# Mutating a minibinder against antibiotic biosynthesis monooxygenase

The target was antibiotic biosynthesis monooxygenase from a Syntrophomonadaceae bacterium.

Target sequence: MITVISELSLKPGKLSVFIEGWAEIVEEYRKEPACHAYNVFVDKNNENVCFMIGKWDDEQAYQNHLESPAYKRAYTYSIGWLTREPETVICRKVI

Starting binder: MSRIEELAEEFLEKHSEEISGEALVEAFGELAEEMLEIAEDEEDEREVSKQMGKIIAAIAEPFKRAGEDVDELYREIVRAFAEVYRRQ

Folding the sequences together gives this model.
Amino acid sequence: MITVISELSLKPGKLSVFIEGWAEIVEEYRKEPACHAYNVFVDKNNENVCFMIGKWDDEQAYQNHLESPAYKRAYTYSIGWLTREPETVICRKVI
Amino acid sequence: MSRIEELAEEFLEKHSEEISGEALVEAFGELAEEMLEIAEDEEDEREVSKQMGKIIAAIAEPFKRAGEDVDELYREIVRAFAEVYRRQ
């Protein structure tokens, strides 16, 4: 099992409108058999930064997700609201 | 149905059998410009993003089944949309 953390940097003042569109996306991701958890967080001290944190079976399951229509929908929805490309870290649990 | 939703449906009907990736990239960019011209507020802009995402999802699966590498086409389409949006 791996944890994938994606940082999305939003244009100033866009969080409240932008995040409403992610509700359906998160529901869709959570229905994927390989997705064990998917949650969205906001930096408490910087409302322009969101973290999407997902737990996946393995790296192959995550790569399959990246090729899915659901992922392409989410990326296309998001990209116009961001100041830069999303940054993603693939993590293994150590503790 | 909003005018943005109507434009998205018309686009999908018109291009449901489109084979040329270059023509599709151009059509997608033109659609994005048209939708953003009629958008009046941030709620409309979110609806544009929602509809563009639905269109991308709708076309991604058919190209993959045809055995074509659609990753480059997808990236070009999304880049065209992001560029139009950035000009706002």
């Amino acid at each position: 099992m791996i944890t994938v953390i994606s940082e999305l940097s939003l244009k100033p003042g866009k969080l409240s409108v932008f995040i409403e569109g992610w509700a359906e996306i998160v529901e869709e991701y959570r229905k994927e058999p390989a997705c064990h958890a998917y949650n969205v967080f906001v930096d408490k001290n910087n409302e322009n930064v969101c973290f999407m944190i997902g737990k996946w079976d393995d790296e192959q399951a995550y790569q399959n997700h990246l090729e899915s229509p659901a992922y392409k929908r989410a990326y296309t929805y998001s990209i116009g609201w961001l100041t830069r490309e999303p940054e993603t870290v693939i993590c293994r649990k150590v503790i | 149905m909003s005018r943005i939703e109507e434009l998205a449906e018309e686009f999908l009907e018109k291009h449901s059998e489109e084979i040329s990736g270059e023509a599709l990239v151009e059509a997608f960019g033109e659609l994005a410009e048209e939708m953003l011209e009629i958008a009046e507020d941030e709620e409309d802009e979110r609806e544009v993003s929602k509809q563009m995402g639905k269109i991308i999802a709708a076309i991604a699966e058919p190209f993959k089944r045809a055995g074509e590498d659609v990753d480059e086409l997808y990236r070009e389409i999304v880049r065209a949309f992001a560029e139009v949006y950035r000009r706002q």

All structures and binding effects here are model predictions, so experiments might show something different.

## Design 1: E42S+E43Q+M52K

The predicted verdict on E42S+E43Q+M52K was a severely impaired binder relative to the parent (the best design so far, here the starting one). It could not be placed reliably on the target. Binder Glu42 had formed a salt bridge with target Lys14 and rested against Val17. Losing that charge may have outweighed any relief from moving the charge of binder Glu43 away from target Glu20, though M52K also put a charge near target Thr76.

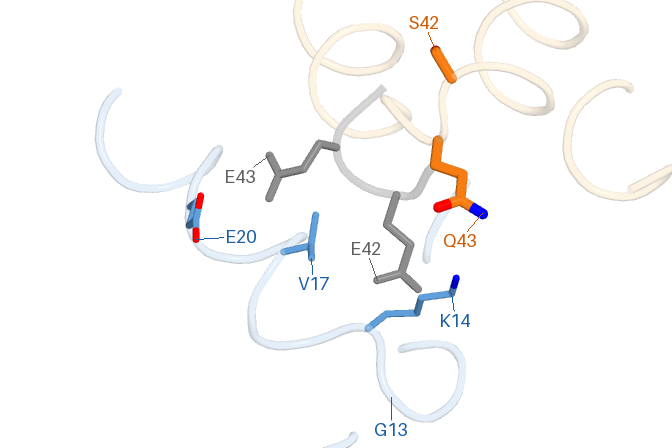
E42S+E43Q overlaid on the parent's pose, with old side chains gray, new ones orange, and target Lys14, Val17 and Glu20 blue. Dashes in these pictures mark polar contacts in a single prediction; the text follows the consensus of the predictions, so the two can differ.

## Design 2: R46A+Y85V

R46A+Y85V greatly weakened predicted affinity, leaving no dependable pose. Binder Arg46 had paired with target Glu20, hydrogen-bonded to the Val17 backbone and lain against Tyr77 and Trp81. Alanine has neither the reach nor the charge for that, although replacing binder Tyr85, which covered target Gly80, may also have mattered.

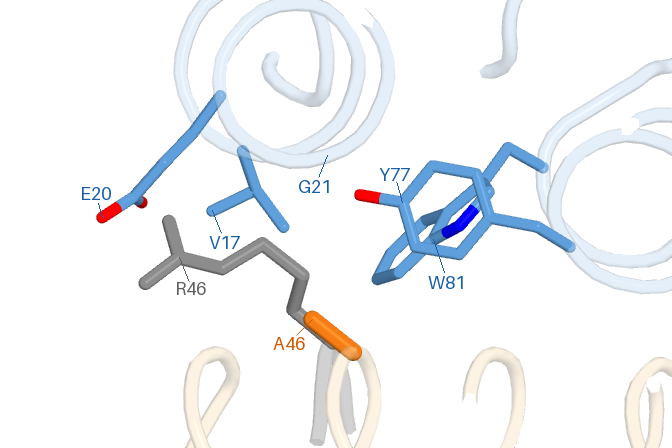
R46A beside target Val17, Glu20, Tyr77 and Trp81.

## Design 3: E45I+G53T

The computed affinity of E45I+G53T came out far behind the parent's, and its placement was uncertain. Binder Glu45 had leaned on target Trp81, while binder Gly53 just grazed target Arg73 and Thr76. Glycine lets helices approach closely, so a branched threonine may not have fitted.

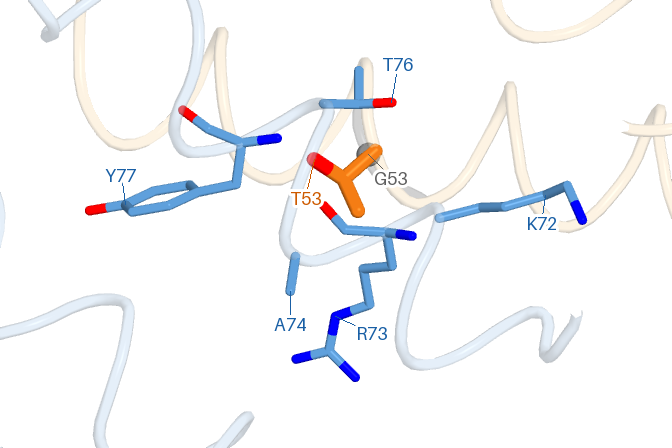
G53T overlaid on the parent's pose, near target Arg73, Thr76 and Tyr77.

## Design 4: S49K+K64E

Modeling suggested that S49K+K64E loosened binding sharply, and no convincing complex emerged. Binder Ser49 had sat against target Tyr77 and hydrogen-bonded to Trp81, a spot possibly too tight for lysine. K64E also placed a binder acid near target Glu67, so repulsion was another candidate.

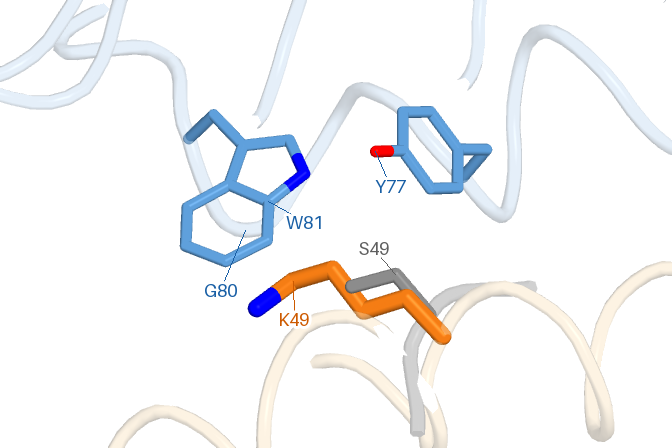
S49K beside target Tyr77, Gly80 and Trp81.

## Design 5: E37A+A57L

When evaluated, E37A+A57L helped predicted binding, and it became the parent. In the binder's third helix, Ala57 had reached only target Pro69, whereas leucine also reached Arg73. Elsewhere, binder Glu45 gained a salt bridge to target Lys14. Binder position 37 made no lasting target contact in either form, so the extra nonpolar packing from Leu57 was the likelier cause, though it was not tested alone.

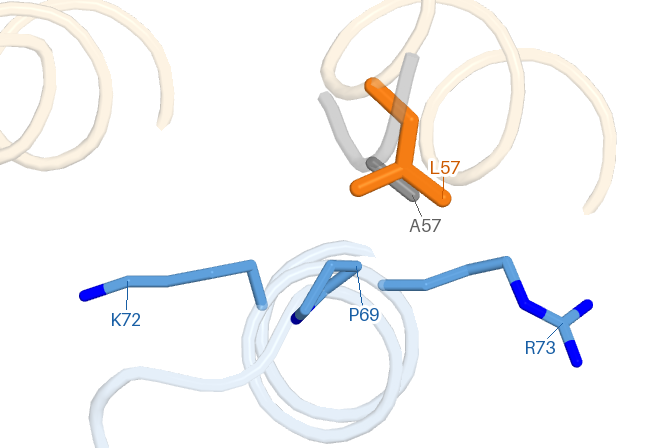
A57L beside target Pro69, Lys72 and Arg73.

## Design 6: E42D

E42D improved predicted affinity and was carried forward. Binder Asp42 kept the same salt bridge to target Lys14 and the same packing against Lys14 and Val17 as glutamate. The gain belonged to shortening this acid by one methylene, but the contacts did not show why.

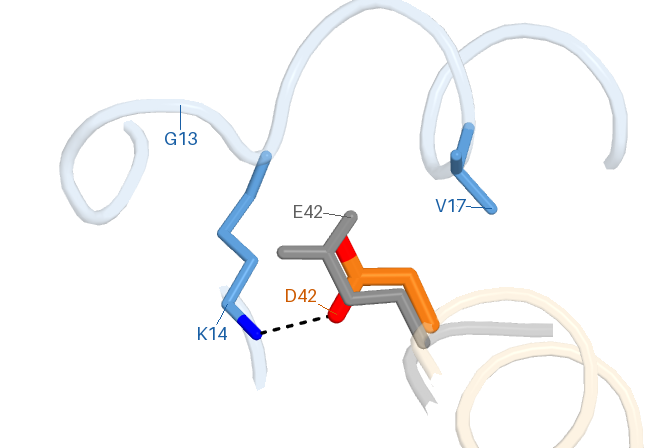
E42D beside target Gly13, Lys14 and Val17.

## Design 7: S49G+G53E

Set against the parent, S49G+G53E fell far behind in computed affinity and had no reliable binding mode. Glycine at binder position 49 removed the hydroxyl that had bonded to target Trp81. Glutamate at binder position 53 might in principle have paired with target Arg73, but its bulk could have held the helices apart.

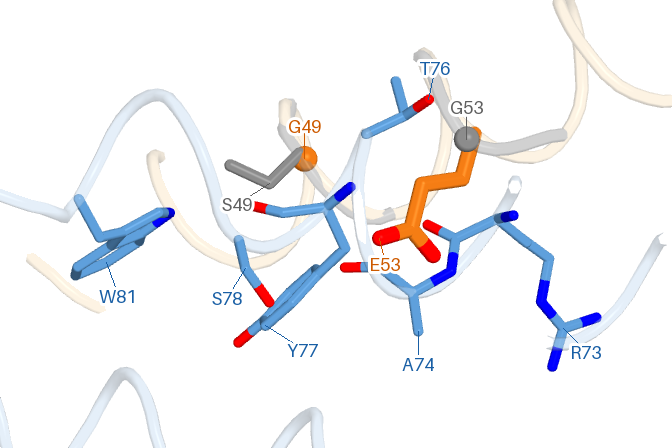
S49G+G53E overlaid on the parent's pose, near target Arg73, Thr76, Tyr77 and Trp81.

## Design 8: D42E+K50R

The modeled complex suggested looser binding for D42E+K50R. Binder Lys50 had formed a salt bridge with target Glu24 and lain along Tyr77, while arginine only brushed both. Binder position 42 kept its contacts, but D42E undid an earlier gain, so the loss could not be pinned on K50R.

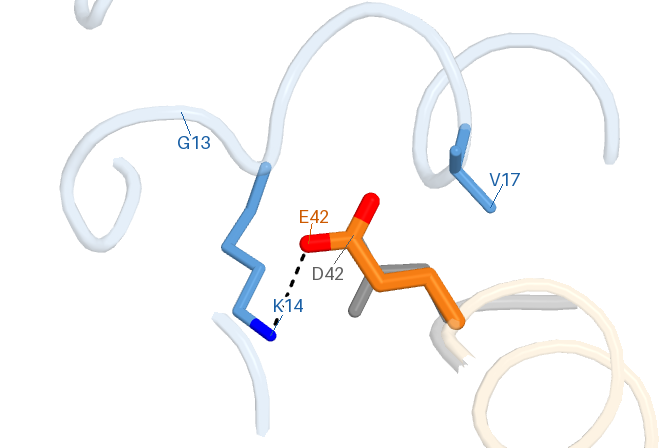
D42E beside target Gly13, Lys14 and Val17.

## Design 9: L57R

L57R hurt predicted binding badly, and the model could no longer settle on a pose. Binder Leu57 had nestled against target Pro69 and Arg73. Arginine put a positive charge beside target Lys72 and Arg73, probably trading useful packing for repulsion.

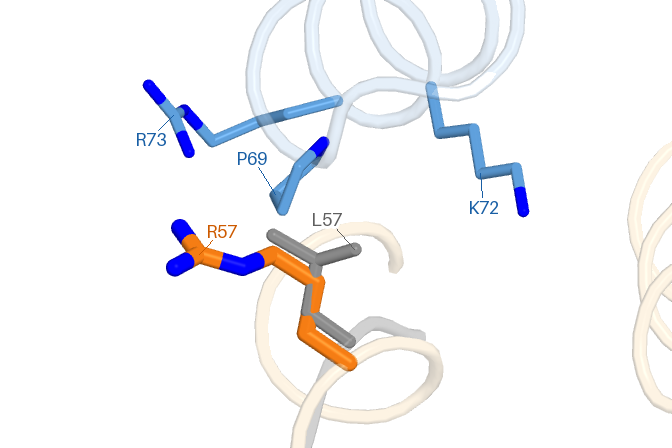
L57R beside target Pro69, Lys72 and Arg73.

## Design 10: E45R+F81H+A82I

For E45R+F81H+A82I, the computed verdict was an impaired binder. Binder Arg45 still lay against target Trp81, but the salt bridge to target Lys14 gave way to neighboring positive charges, a plausible cause. In the binder's fourth helix, His81 gained a hydrogen bond to the target Thr76 backbone, and binder Ile82 touched target Ile79 as alanine had. Neither contact rescued the combination.

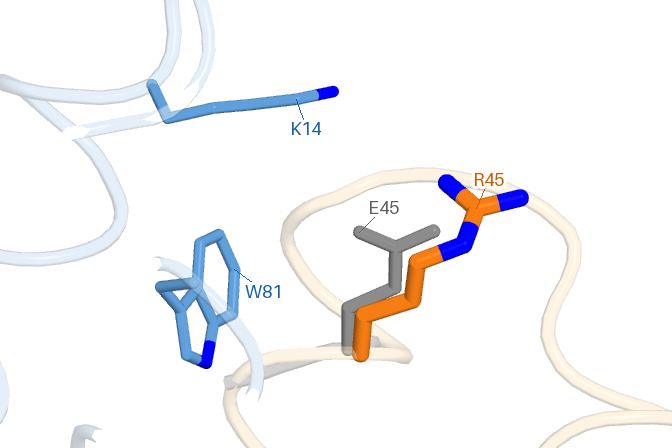
E45R beside target Lys14 and Trp81.

## Design 11: G53L+R86E

G53L+R86E drastically weakened predicted affinity and gave no trustworthy complex. Binder Arg86 had made no consistent target contact, which pointed suspicion at binder Gly53, facing target Arg73 and Thr76. As with threonine and glutamate there, crowding was a reasonable inference.

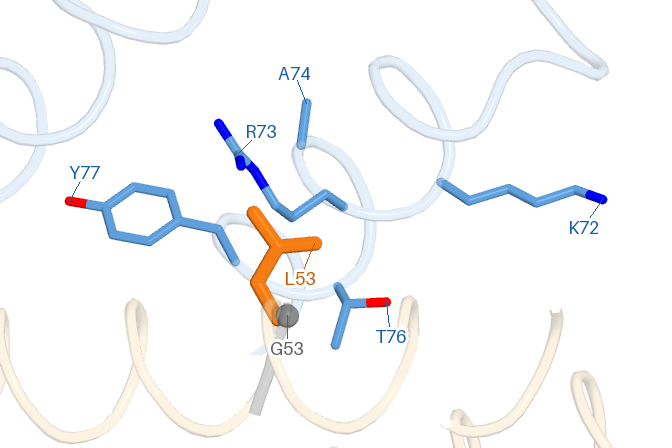
G53L overlaid on the parent's pose, near target Arg73, Thr76 and Tyr77.

## Design 12: E45L+R46L

The predicted affinity of E45L+R46L trailed the parent's by a wide margin, with the pose unresolved. The mutations removed the charges behind binder Glu45's salt bridge to target Lys14 and binder Arg46's to target Glu20. Leucines might have suited target Trp81 nearby, but apparently could not replace those polar interactions together.

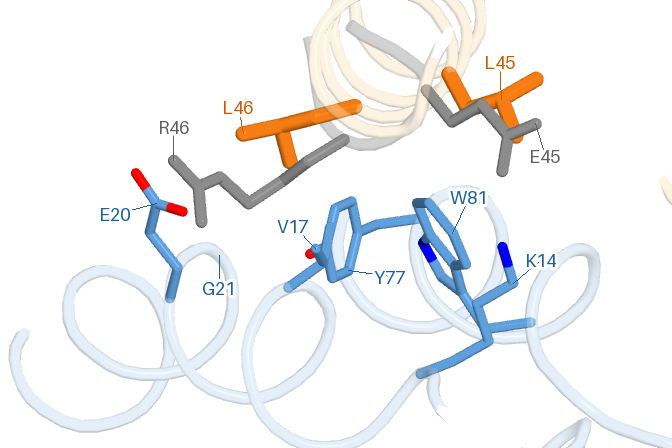
E45L+R46L beside target Lys14, Glu20, Tyr77 and Trp81.

## Design 13: Y74F+R86E

The model indicated that Y74F+R86E tightened binding, making it the new parent. Without the hydroxyl, binder Phe74 kept its contact with target Lys72 and added Tyr75. Binder Ser49 gained a hydrogen bond to the target Tyr77 backbone, while some packing against target Thr76 and Ile79 was lost.

Binder Glu86 had no stable partner, so improved aromatic packing was the more plausible, though unproven, explanation. Tolerance of R86E here also strengthened the case against G53L in design 11.

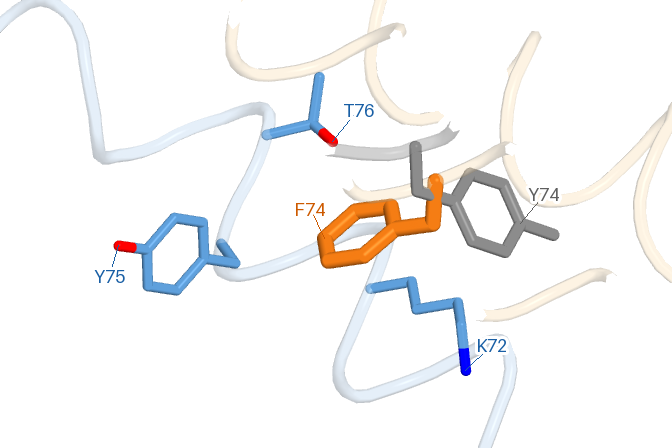
Y74F beside target Lys72, Tyr75 and Thr76.

## Design 14: E45L+R46K+I56V

On evaluation, E45L+R46K+I56V neither clearly helped nor hurt predicted binding, so the parent stayed. Binder Leu45 still met target Trp81. Binder Lys46 preserved the salt bridge to target Glu20 but lost the Val17 backbone hydrogen bond, and binder Val56 reached target Thr76 but no longer Lys72. The contrast with design 12, albeit on a different parent, suggested that positive charge at position 46 mattered more than arginine itself.

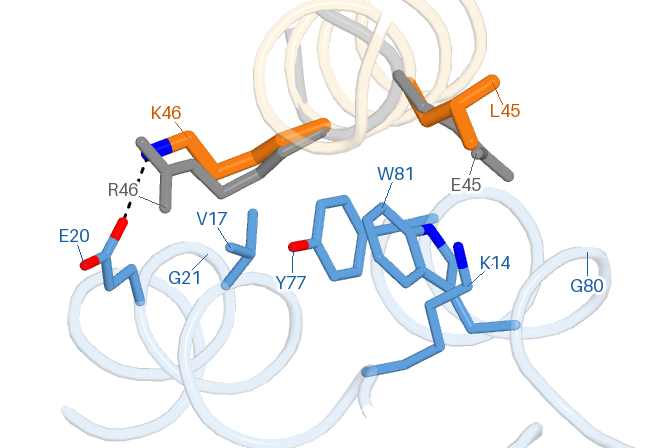
E45L+R46K beside target Val17, Glu20, Tyr77 and Trp81.

## Design 15: E43K+V78A

E43K+V78A was judged a much poorer binder in the predictions. Binder Val78 had spanned target Tyr75 and Ile79, and alanine reached only Tyr75. Binder Ser49 also lost its hydrogen bond to the target Tyr77 backbone. Binder position 43 merely skimmed target Val17 with either charge, so lost hydrophobic packing seemed the better explanation, without excluding E43K.

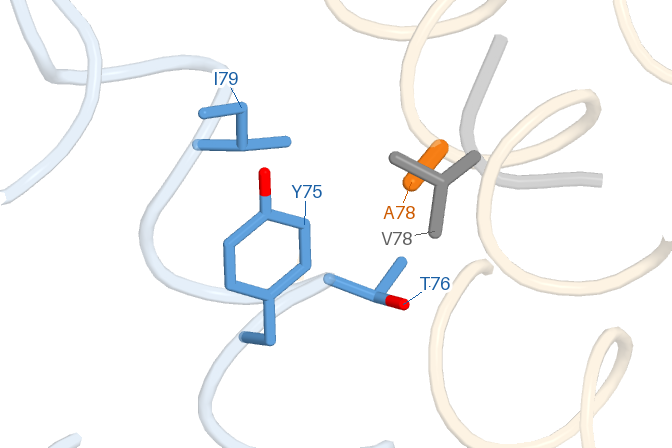
V78A beside target Tyr75, Thr76 and Ile79.

## Design 16: D42E+L57M

D42E+L57M lowered predicted affinity. Binder Met57 contacted target Pro69 and Arg73 just as leucine had, and binder Glu42 still paired with target Lys14. Elsewhere, binder Glu43 came close to the like-charged target Glu20, and binder Ser49 lost its bond to the target backbone. Giving up Asp42 could have explained the drop, leaving methionine's effect unclear.

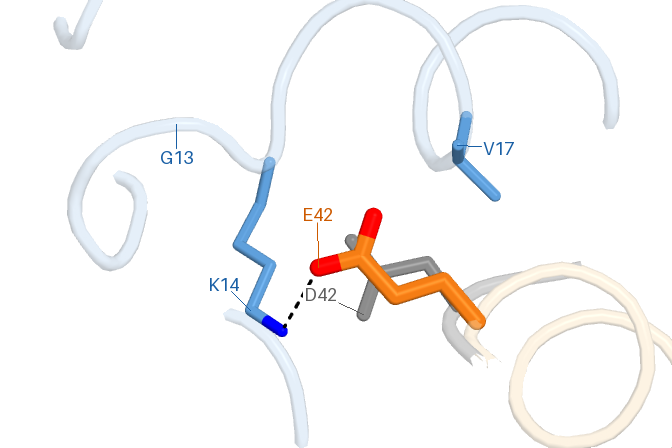
D42E near target Gly13, Lys14 and Val17.

## Design 17: G21A+D42E+E45L

In computed affinity, G21A+D42E+E45L came out far behind the parent, with no credible docking. D42E again lengthened the acid facing target Lys14, and E45L removed a neighboring acid, so together they may have weakened that end of the interface. Binder Gly21, in the second helix, had no persistent target contact, and the contacts could not reveal whether alanine disturbed the fold.

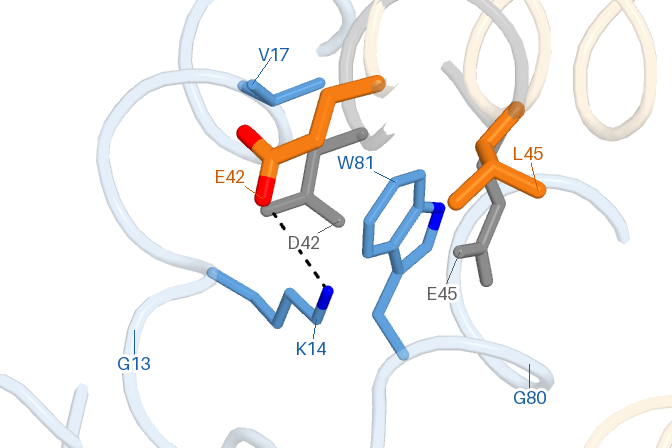
D42E+E45L beside target Lys14, Val17 and Trp81.

## Design 18: R46K+S49N+A82R

The modeled complex pointed to tighter binding for R46K+S49N+A82R, and all three mutations were kept. Where binder Ala82 had lacked a steady partner, Arg82 lay against target Ile79 and formed a salt bridge with target Glu85. Binder Lys46 retained target Glu20 and Tyr77. Binder Asn49 kept the hydrogen bond to the target Tyr77 backbone, while binder Glu45 took over hydrogen bonding to target Trp81.

Binder Lys50 also regained its salt bridge to target Glu24. The added charge pairs may have driven the gain, but no mutation was isolated.

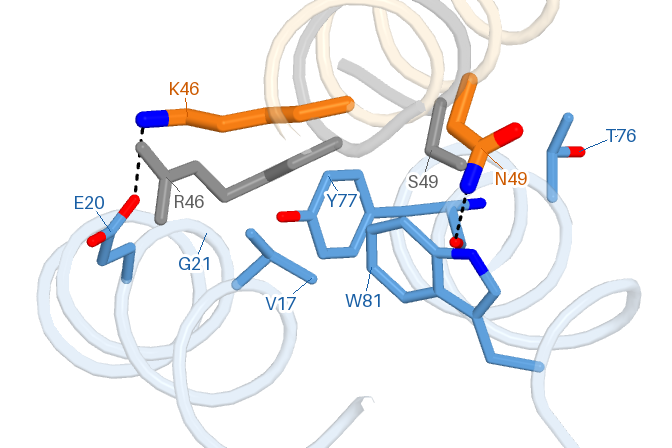
R46K+S49N beside target Val17, Glu20, Tyr77 and Trp81.

## E37A+E42D+R46K+S49N+A57L+Y74F+A82R+R86E together

Design 18 was the best overall, with a confidently modeled interface and far better predicted binding than the start.

Final binder: MSRIEELAEEFLEKHSEEISGEALVEAFGELAEEMLAIAEDDEDEKEVNKQMGKIILAIAEPFKRAGEDVDELFREIVRAFREVYERQ

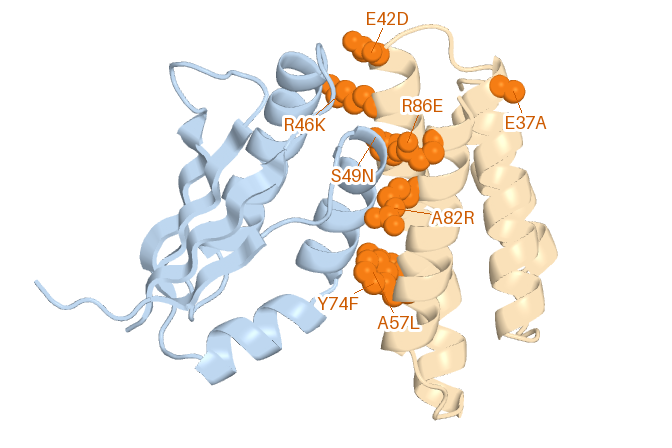
The whole final complex, with the target pale blue, the binder pale orange and side chains that differ from the start as orange spheres.

## What this target wants from a binder

Along the binder's third helix, the predictions favored complementary charges: aspartate at 42 and glutamate at 45 facing target Lys14, lysine or arginine at 46 for target Glu20, and lysine at 50 for target Glu24. Further along, they favored serine or asparagine at 49 beside target Tyr77, glycine at 53, and leucine at 57 against target Pro69 and Arg73.

On the binder's fourth helix, the favored designs put hydrophobic Phe74 and Val78 against target Tyr75. In the final model, binder Arg82 and Glu86 added salt bridges to target Glu85 and Lys11, respectively.

The clearest things to avoid in the binder were arginine at 57 and, less severely, glutamate in place of aspartate at 42, both compared in isolation. With less certainty, since the mutations came in combinations, the predictions also disfavored bulk at 53, an uncharged residue at 46, lysine or glycine at 49, arginine at 45 and alanine at 78.